A binder for this site on the SH3b domain-containing protein from Thalassolituus faces mixed chemistry: strands rich in leucine and tryptophan offer a greasy surface, while glutamates and serines nearby are costly to bury without polar partners. Every structure and binding outcome here comes from computation, and none from measurement.

Target sequence: MPVVAFSQHLKATIVAVLLNTLVLLWTSTAQAEIEYVRLHKGPGAAYPIVFEVSSDHVMDPIAVRGDWLLLSDGRKQGWLPLSELHLVKSVSVAQMWQLRNDARPSDWRLELNWNSESALGFGAVIPLHDQDLFGRYTVSDHGAFGWSIGEVGLTRQIGSILNFQVLGSAALGVGSEYGGSNHWNSDTDEIVPLALVSAEVVWAAERYLDVALRVGTNISLDSDMVNHSSVSLAWKLRL

Starting minibinder, 69 residues: LLLKKFIFDAVIFYLTAYFRLGARAAAIFLAGFLIVFYLNYDDFFNPDAYKKHKRYQEYKKRQEKKEKQ

Predicted structure:
């Protein structure tokens, strides 16, 4: 029972968290020193910035396109990414939450995730009218034992908390578990149908990068199989 | 094998994030990877760690049940 080894892991974790927090604070401090809101000519980062206005300038939201909000003071109009909405003081907390809840990403996204079962997953998210279609492939391979899951499903926003979106997902898929050193000469490889449900909290950390914490379970549709649950950390890259 | 895959993916995505999105996005990505690395530390360095996972244990139980039938 290596108490010393556990203490070393905890110490390393604290150091890693502190170092990464310092990096994030360093970059965030540089950005946070600007008390002006920059508005773009169109709903995208490629559009030039046409106005800089004070964060206390009174602006009304008049339209939403994807992750962008059109603000107006009656004379000027400009687009602001929803990730920067907290900089606009004239928008009430209730309006901010409503705008956040009603704004769905219109971009395709690529996903990379890692979960508590030491598995790597990757997939794609395709926006539809009122939901997102996704496909995901998850694999864990330890040499002597491995498994993989392919899934296709739908994701819907079920709520929000401050700057975080809460999503619910349901999917159908197939899973495979395999063992031994020579699995193609064995009946140990099984392909089973799965139903998958999950919930996740999504943080729009950057303009094109979302970070999500997901809790999910897969339910075998074949008898005698045990359900498995996992916690995942996912990065979603907006295209 | 798992560690090699993890490191390879981490490097590819870090470089992609840095050159496409900038240093802040790369740092956020790296923070997540460090958390994942630490939470799965045993799996990366212990070749028998998979035997602790519920998924392997249930797989073994099913295989043993099949052999008795």
């Amino acid at each position: 029972m290596p108490v010393v080894a556990f203490s070393q892991h905890l110490k390393a974790t604290i150091v890693a968290v502190l170092l990464n927090t310092l990096v994030l604070l360093w970059t965030s401090t540089a950005q946070a020193e600007i008390e002006y809101v920059r508005l773009h000519k169109g709903p995208g980062a490629a559009y030039p910035i046409v106005f800089e206005v004070s964060s206390d300038h009174v602006m009304d939201p008049i339209a939403v396109r994807g992750d962008w909000l059109l603000l107006s003071d009656g004379r000027k109009q400009g687009w602001l990414p929803l990730s920067e909405l907290h900089l606009v003081k004239s928008v009430s907390v209730a309006q901010m939450w409503q705008l956040r809840n009603d704004a769905r990403p219109s971009d395709w996204r690529l996903e990379l995730n890692w979960n508590s079962e030491s598995a790597l997953g990757f997939g794609a998210v395709i926006p539809l009218h009122d939901q997102d279609l996704f496909g995901r492939y998850t694999v864990s391979d330890h040499g002597a034992f491995g498994w993989s899951i392919g899934e296709v499903g739908l994701t819907r926003q079920i709520g929000s908390i401050l700057n975080f979106q809460v999503l619910g997902s349901a999917a159908l898929g197939v899973g495979s578990e395999y063992g031994g050193s020579n699995h193609w000469n064995s009946d140990t490889d099984e392909i089973v149908p799965l139903a998958l449900v999950s919930a996740e909290v999504v943080w729009a950390a950057e303009r094109y990068l979302d970070v999500a914490l997901r809790v999910g379970t897969n339910i075998s549709l074949d008898s005698d199989m045990v359900n498995h649950s996992s916690v995942s950390l996912a990065w979603k890259l907006r295209l | 094998l798992l560690l090699k895959k993890f490191i390879f993916d981490a490097v590819i995505f870090y470089l992609t994030a840095y050159f496409r999105l900038g240093a802040r996005a790369a740092a956020i990505f790296l923070a997540g990877f460090l958390i994942v690395f630490y939470l799965n530390y045993d799996d990366f360095f212990n070749p028998d760690a998979y035997k602790k996972h519920k998924r392997y244990q249930e797989y073994k139980k099913r295989q043993e049940k099949k052999e008795k039938q």

Each candidate is made from, and compared with, the incumbent, the best design so far. Residues belong to the binder unless marked as the target's.

Leu21Gly is predicted to be severely damaging. Leu21, in helix 1, rests against target Tyr208 and Leu237. Glycine has no side chain to cover them, which may be why this candidate cannot be placed reliably on the target.

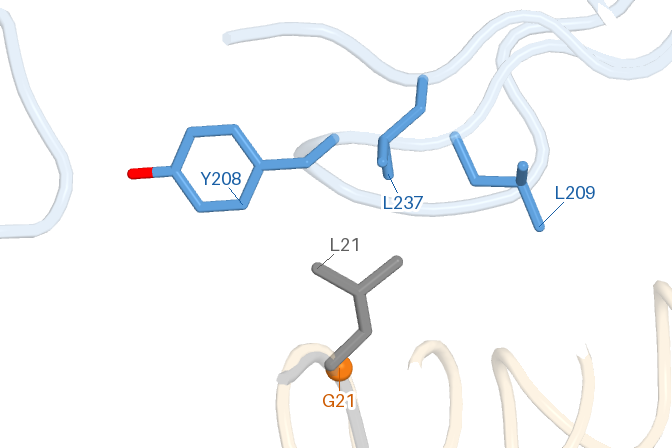
Leu21Gly overlaid on the earlier pose, with the old side chain gray, the new residue orange and target Tyr208, Leu209 and Leu237 blue. Each close-up shows one of several predicted models, with close polar atoms joined by dashes; the text follows the consensus of the predictions, so the two can differ.

Phe13Met is expected to help, and becomes the incumbent. Both side chains reach from helix 1 to target Leu112, but flexible methionine may let its neighbors settle differently. Phe29 moves from target Leu112 to Leu209 and Asn40 gains a hydrogen bond to the backbone of target Ser118, although Lys66 loses its salt bridge.

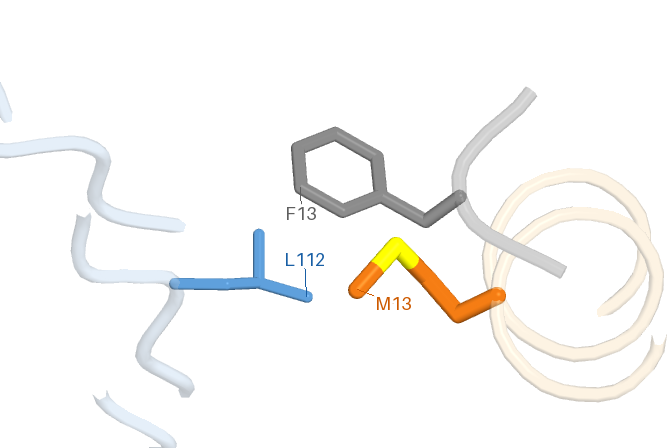
Phe13Met beside target Leu112.

With Phe29Val, computed binding goes down. Phe29, in helix 2, spans target Leu209 and Trp235, whereas valine keeps only the tryptophan. In this pose, the shorter side chain seems to underfill the space.

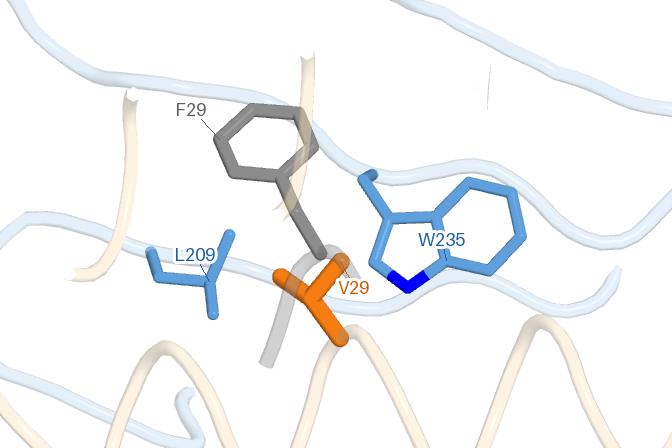
Phe29Val with target Leu209 and Trp235.

Asp9Phe is a far poorer predicted binder, with no dependable placement. Asp9, in helix 1, only grazes target Trp114 and Leu120. An aromatic ring might seem suited to such neighbors, so the contacts leave the loss unexplained.

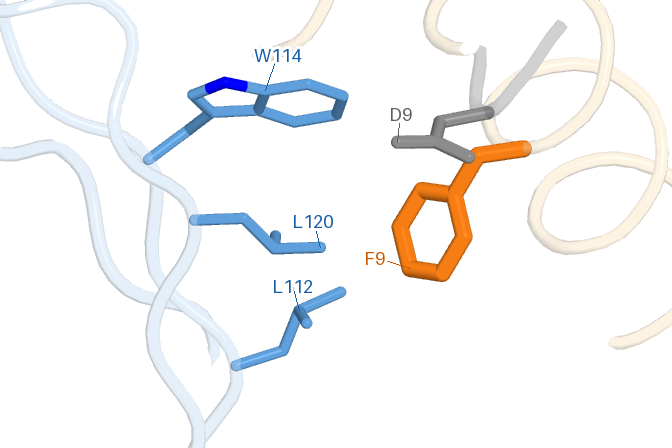
Asp9Phe near target Leu112, Trp114 and Leu120.

Phe29Trp/Gly32Leu/Asp43Ser/Glu58Trp is expected to hurt badly. Leu32 reaches target Val211 and Trp58 adds target Asp224, but Trp29 loses target Leu209, and Ser43 keeps the hydrogen bond to target Ser118 without aspartate's packing. Extra bulk on helix 2 may spoil the fit, though no single replacement can be blamed.

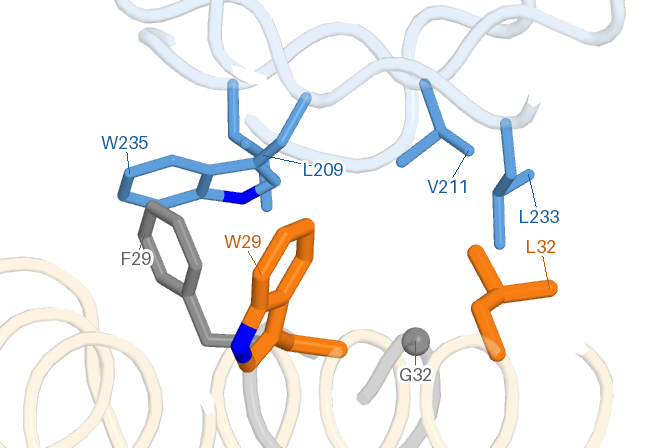
Phe29Trp/Gly32Leu among target Leu209, Val211, Leu233 and Trp235.

Ala27Ser/Leu30Trp/Tyr41Trp/Arg55Met sends computed binding sharply down and leaves the pose uncertain. Ala27 and Leu30 have no consistent partners, while Tyr41 touches target Phe6. Arg55, in helix 3, lies against target Phe145, Trp147 and His228 and forms a salt bridge with target Glu117. Methionine cannot supply that charge, one plausible cost.

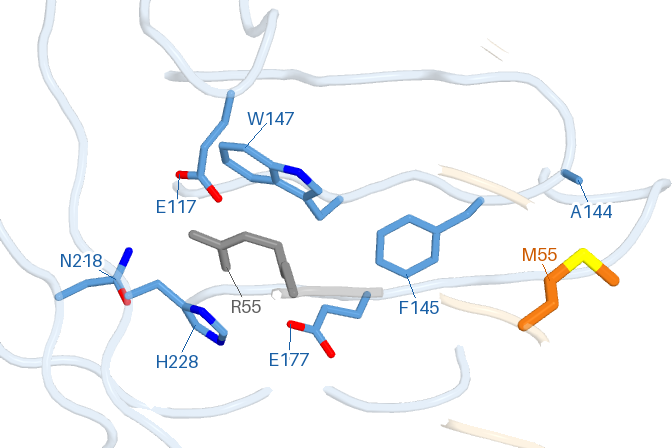
Arg55Met overlaid on the earlier pose, near target Glu117, Phe145, Trp147 and His228.

Arg62Val is expected to be a much weaker binder, and yields no trustworthy complex. From helix 3, Arg62 pairs with target Glu177 and Glu190 and leans on target Met225. Short, neutral valine probably lacks both the reach and the charge for this acidic patch.

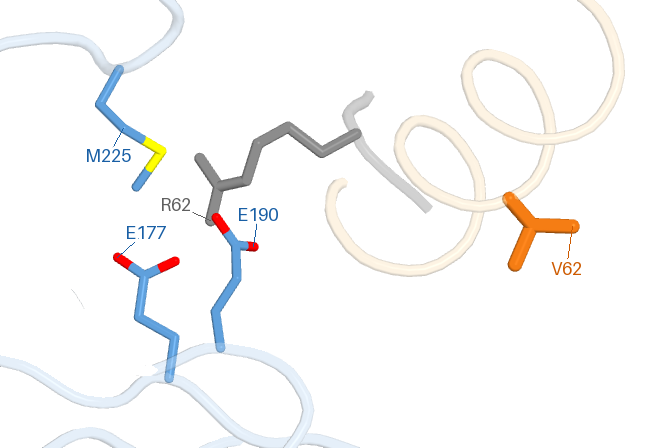
Arg62Val overlaid on the earlier pose, with target Glu177, Glu190 and Met225.

Asp9Ser is predicted to be highly damaging. Serine still skims target Leu120, and only a faint touch on target Trp114 disappears. Since a small polar residue and a large aromatic both fare badly, the carboxylate may matter in a way the contacts do not reveal.

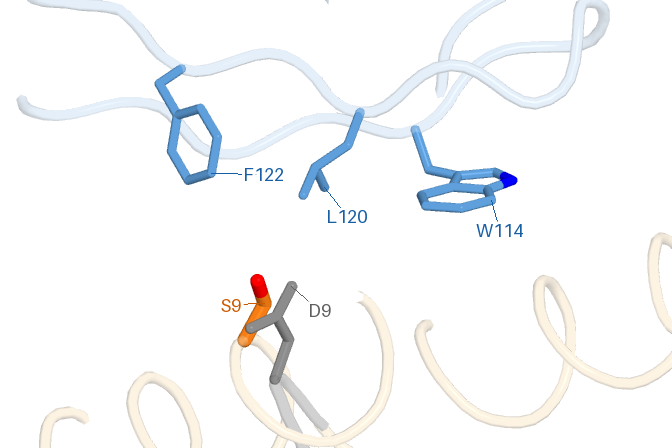
Asp9Ser near target Trp114, Leu120 and Phe122.

For Ala25Leu/Ala27Leu/Phe29Met/Arg55Pro, computed binding goes down steeply, and no clear pose emerges. The alanines have little contact to lose, unlike Phe29 and Arg55. Proline removes the charge facing target Glu117 and may distort helix 3, but its effect is not isolated.

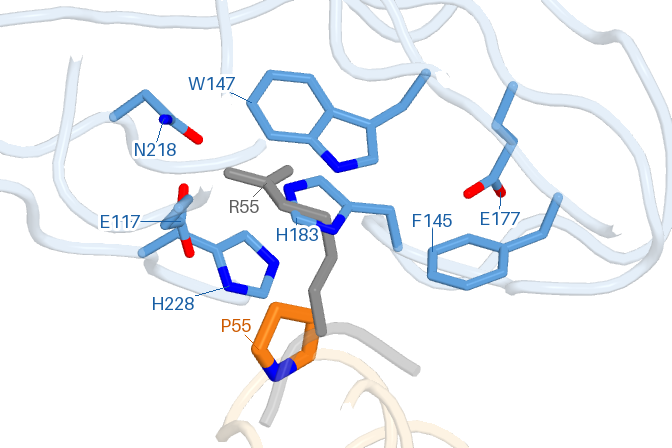
Arg55Pro with target Glu117, Phe145, Trp147 and His228.

Ala27Leu/Phe29Ile/Phe44Asp/Tyr59Phe is a much poorer predicted binder. Ile29 and Phe59 keep their predecessors' packing partners, and Leu27 finds no steady one. Polar contacts suffer: position 59, now without a hydroxyl, loses its hydrogen bond to the backbone of target Gly179, and Asn40 and Asp43 lose bonds to target Ser118. Asp44 also puts a charge where phenylalanine brushes target Trp114. Any of these could contribute.

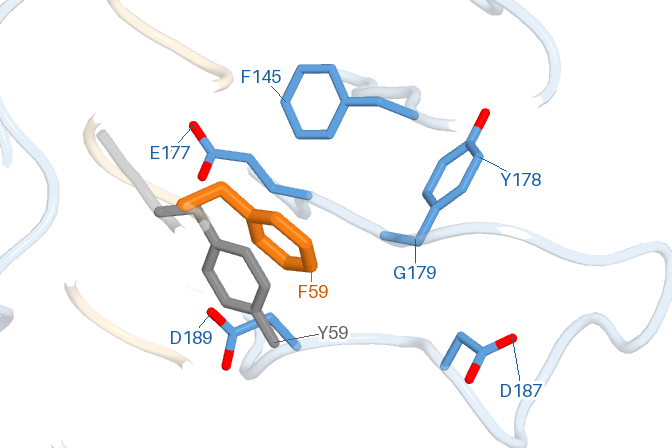
Tyr59Phe beside target Phe145, Glu177, Tyr178 and Gly179.

Leu21Gly/Phe29Val/Val36Met/Pro47Asp is expected to hurt greatly. Met36 adds target Asn115 to its neighbors, but Gly21 gives up target Tyr208, Val29 gives up target Leu209, and loop residue Asp47 has no lasting partner. The binder shifts, and Tyr50 parts from target His142 and Phe145, suggesting costs well beyond the replaced positions.

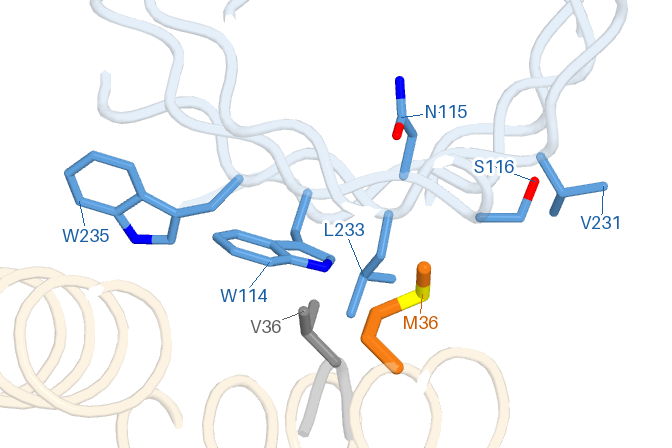
Val36Met with target Trp114, Asn115 and Leu233.

Arg24Met/Ala27Phe/Lys54Val/Arg62Ile is expected to be a far weaker binder, and its position on the target is unresolved. Ala27 and Lys54 make little contact, but Arg24 forms a salt bridge with target Glu206, as Arg62 does with target Glu177 and Glu190. Leaving these acids unpaired is a likely cause, consistent with Arg62Val.

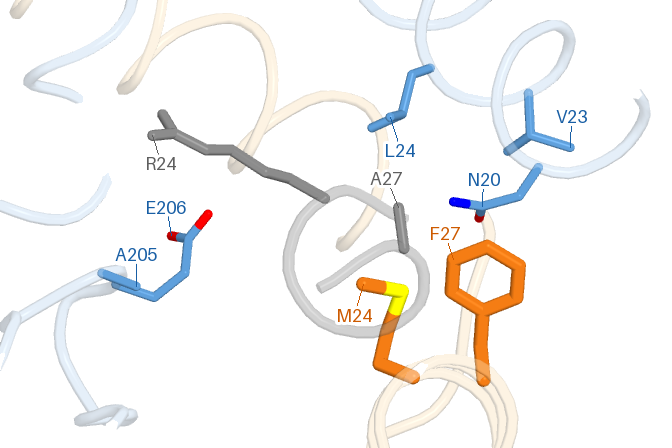
Arg24Met/Ala27Phe overlaid on the earlier pose, near target Asn20, Leu24 and Glu206.

Met13Phe/Leu21Gly/Phe29Val is predicted to be advantageous and is carried forward. The binder repositions so that the restored Phe13 meets target Leu110, Leu112 and Trp235, and Val29 reaches both target Leu209 and Trp235. Gly21 hardly touches target Tyr208, but Arg20 now covers it. Each of the three new residues is disfavored in an earlier single comparison, so the benefit appears to lie in the combination, perhaps because the smaller side chains allow a pose that suits phenylalanine.

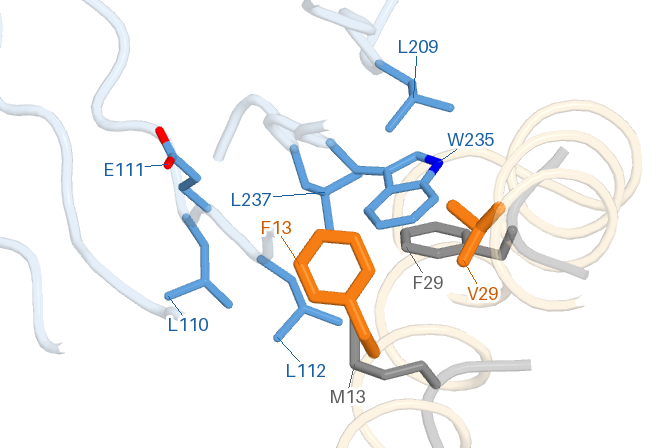
Met13Phe/Phe29Val among target Leu110, Leu112, Leu209 and Trp235.

With Leu1Ser/Thr16Leu/His53Lys/Lys54Pro, computed binding goes up, and this candidate becomes the incumbent. In the loop before helix 3, Lys53 keeps histidine's hydrogen bond to target Ser118 and adds one to the backbone of target Ser116. The other replacements reduce contact: Ser1 has no steady partner, Leu16 only grazes target Leu237, and Pro54 scarcely meets target His228. The extra bond may help, as may a proline steadying the start of the helix, but neither is tested alone.

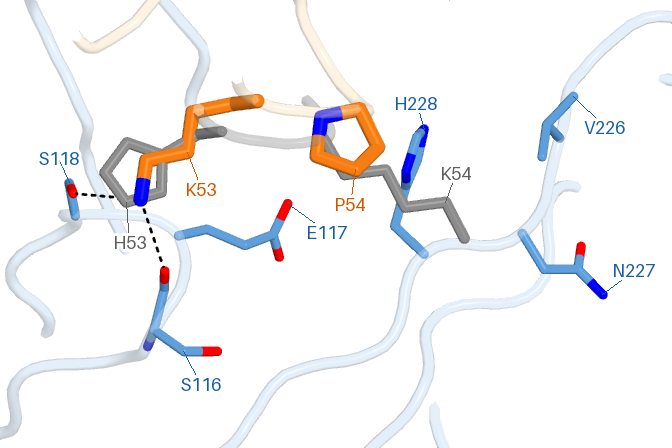
His53Lys/Lys54Pro near target Ser116, Glu117, Ser118 and His228.

Leu2Val/Gly32Tyr/Arg55Met/Gln63His is predicted to be very damaging. Val2 still touches target Trp114, and position 63 remains without a partner. Tyr32 adds packing and hydrogen bonds to the backbone of target Trp114 and Leu233, yet Phe6, Asp9 and Phe13 each lose a contact. Met55 keeps much of arginine's packing but forfeits the salt bridges to target Glu117 and Glu177. Lost charge and a disturbed helix 1 may outweigh the gains.

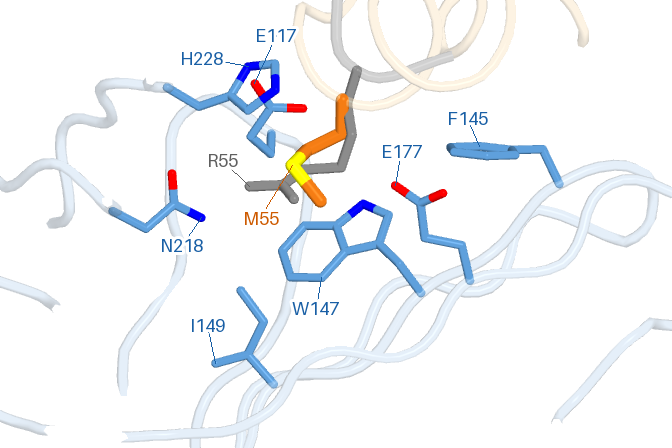
Arg55Met with target Glu117, Trp147, Glu177 and His228.

Lys66Leu is predicted to be tolerated, with binding about unchanged, so the incumbent stays. Near the end of helix 3, leucine drops the salt bridge to target Glu190 and finds no new partner. That peripheral bridge seems to contribute little.

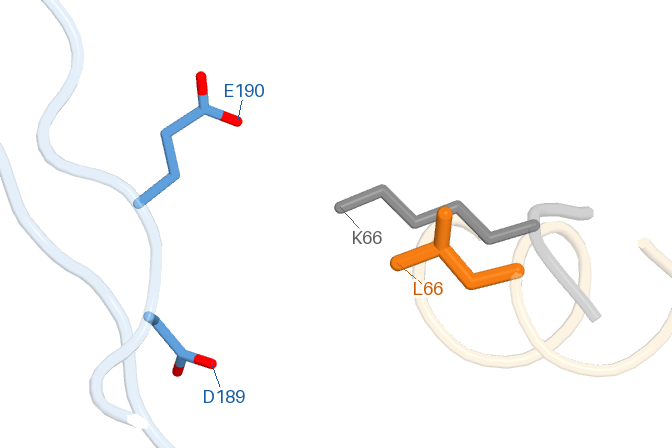
Lys66Leu near target Asp189 and Glu190.

Arg20Tyr/Leu34Tyr/Asp43Ser/Arg62Leu is a poorer predicted binder. Tyr20 lies against target Leu237 and Leu239 but loses target Tyr208 and arginine's hydrogen bonds to the backbone of target Arg238 and Leu239. Tyr34 gives up packing on target Ala16 and Val17, while Ser43 retains its hydrogen bond. Leu62 stays on target Met225 but cannot pair with target Glu177, and Arg55 loses its bridge to target Glu117. Nonpolar contact apparently fails to make up for the missing polar bonds.

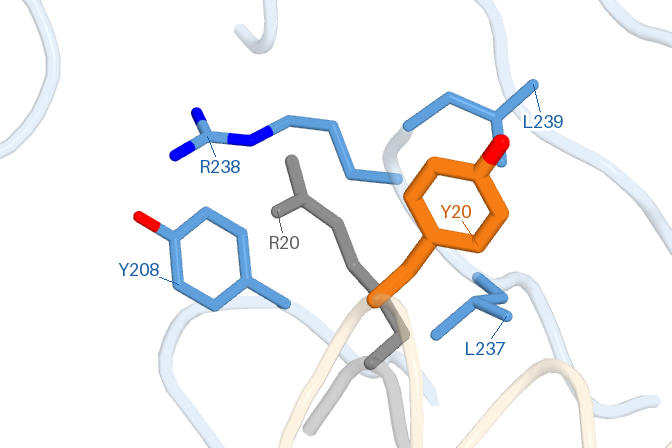
Arg20Tyr beside target Tyr208, Leu237, Arg238 and Leu239.

The best design overall differs from the start by Leu1Ser/Thr16Leu/Leu21Gly/Phe29Val/His53Lys/Lys54Pro and is expected to be a much stronger binder.

Final sequence: SLLKKFIFDAVIFYLLAYFRGGARAAAIVLAGFLIVFYLNYDDFFNPDAYKKKPRYQEYKKRQEKKEKQ

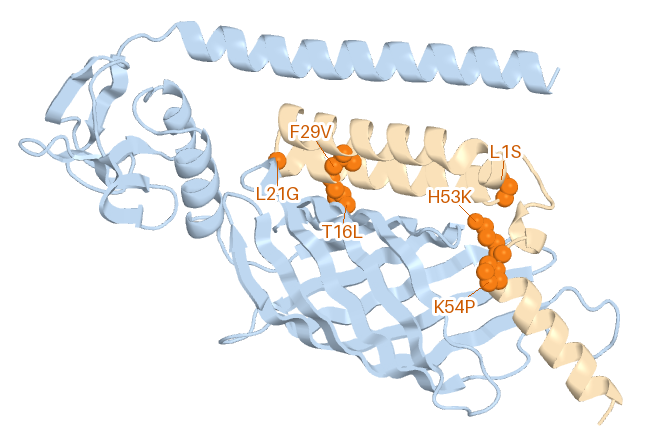
The final complex, with the target pale blue, the binder pale orange and the side chains that differ from the start as orange spheres.

The predictions favor a fitted hydrophobic face over the target's strands: Phe6, Phe13, Ile28, Val29, Phe33 and Val36 covering target Leu112, Trp114, Leu209 and Trp235. Positions 13, 21 and 29 are best chosen together, since Gly21 and Val29 are favored only jointly and alongside Phe13. Asp9 is worth keeping despite its modest contacts, and bulk at position 32 appears only in much poorer candidates, always with other replacements.

Around that face, the predictions favor long, positive side chains at the target's glutamates, most clearly Arg62 and, on evidence from combined replacements, Arg55 and Arg24, while Lys66 appears dispensable. The preferred design also offers hydrogen bonds from Arg20, Asp43, Lys53 and Tyr59. The main thing to avoid is trading the arginines' salt bridges and these hydrogen bonds for extra hydrophobic surface.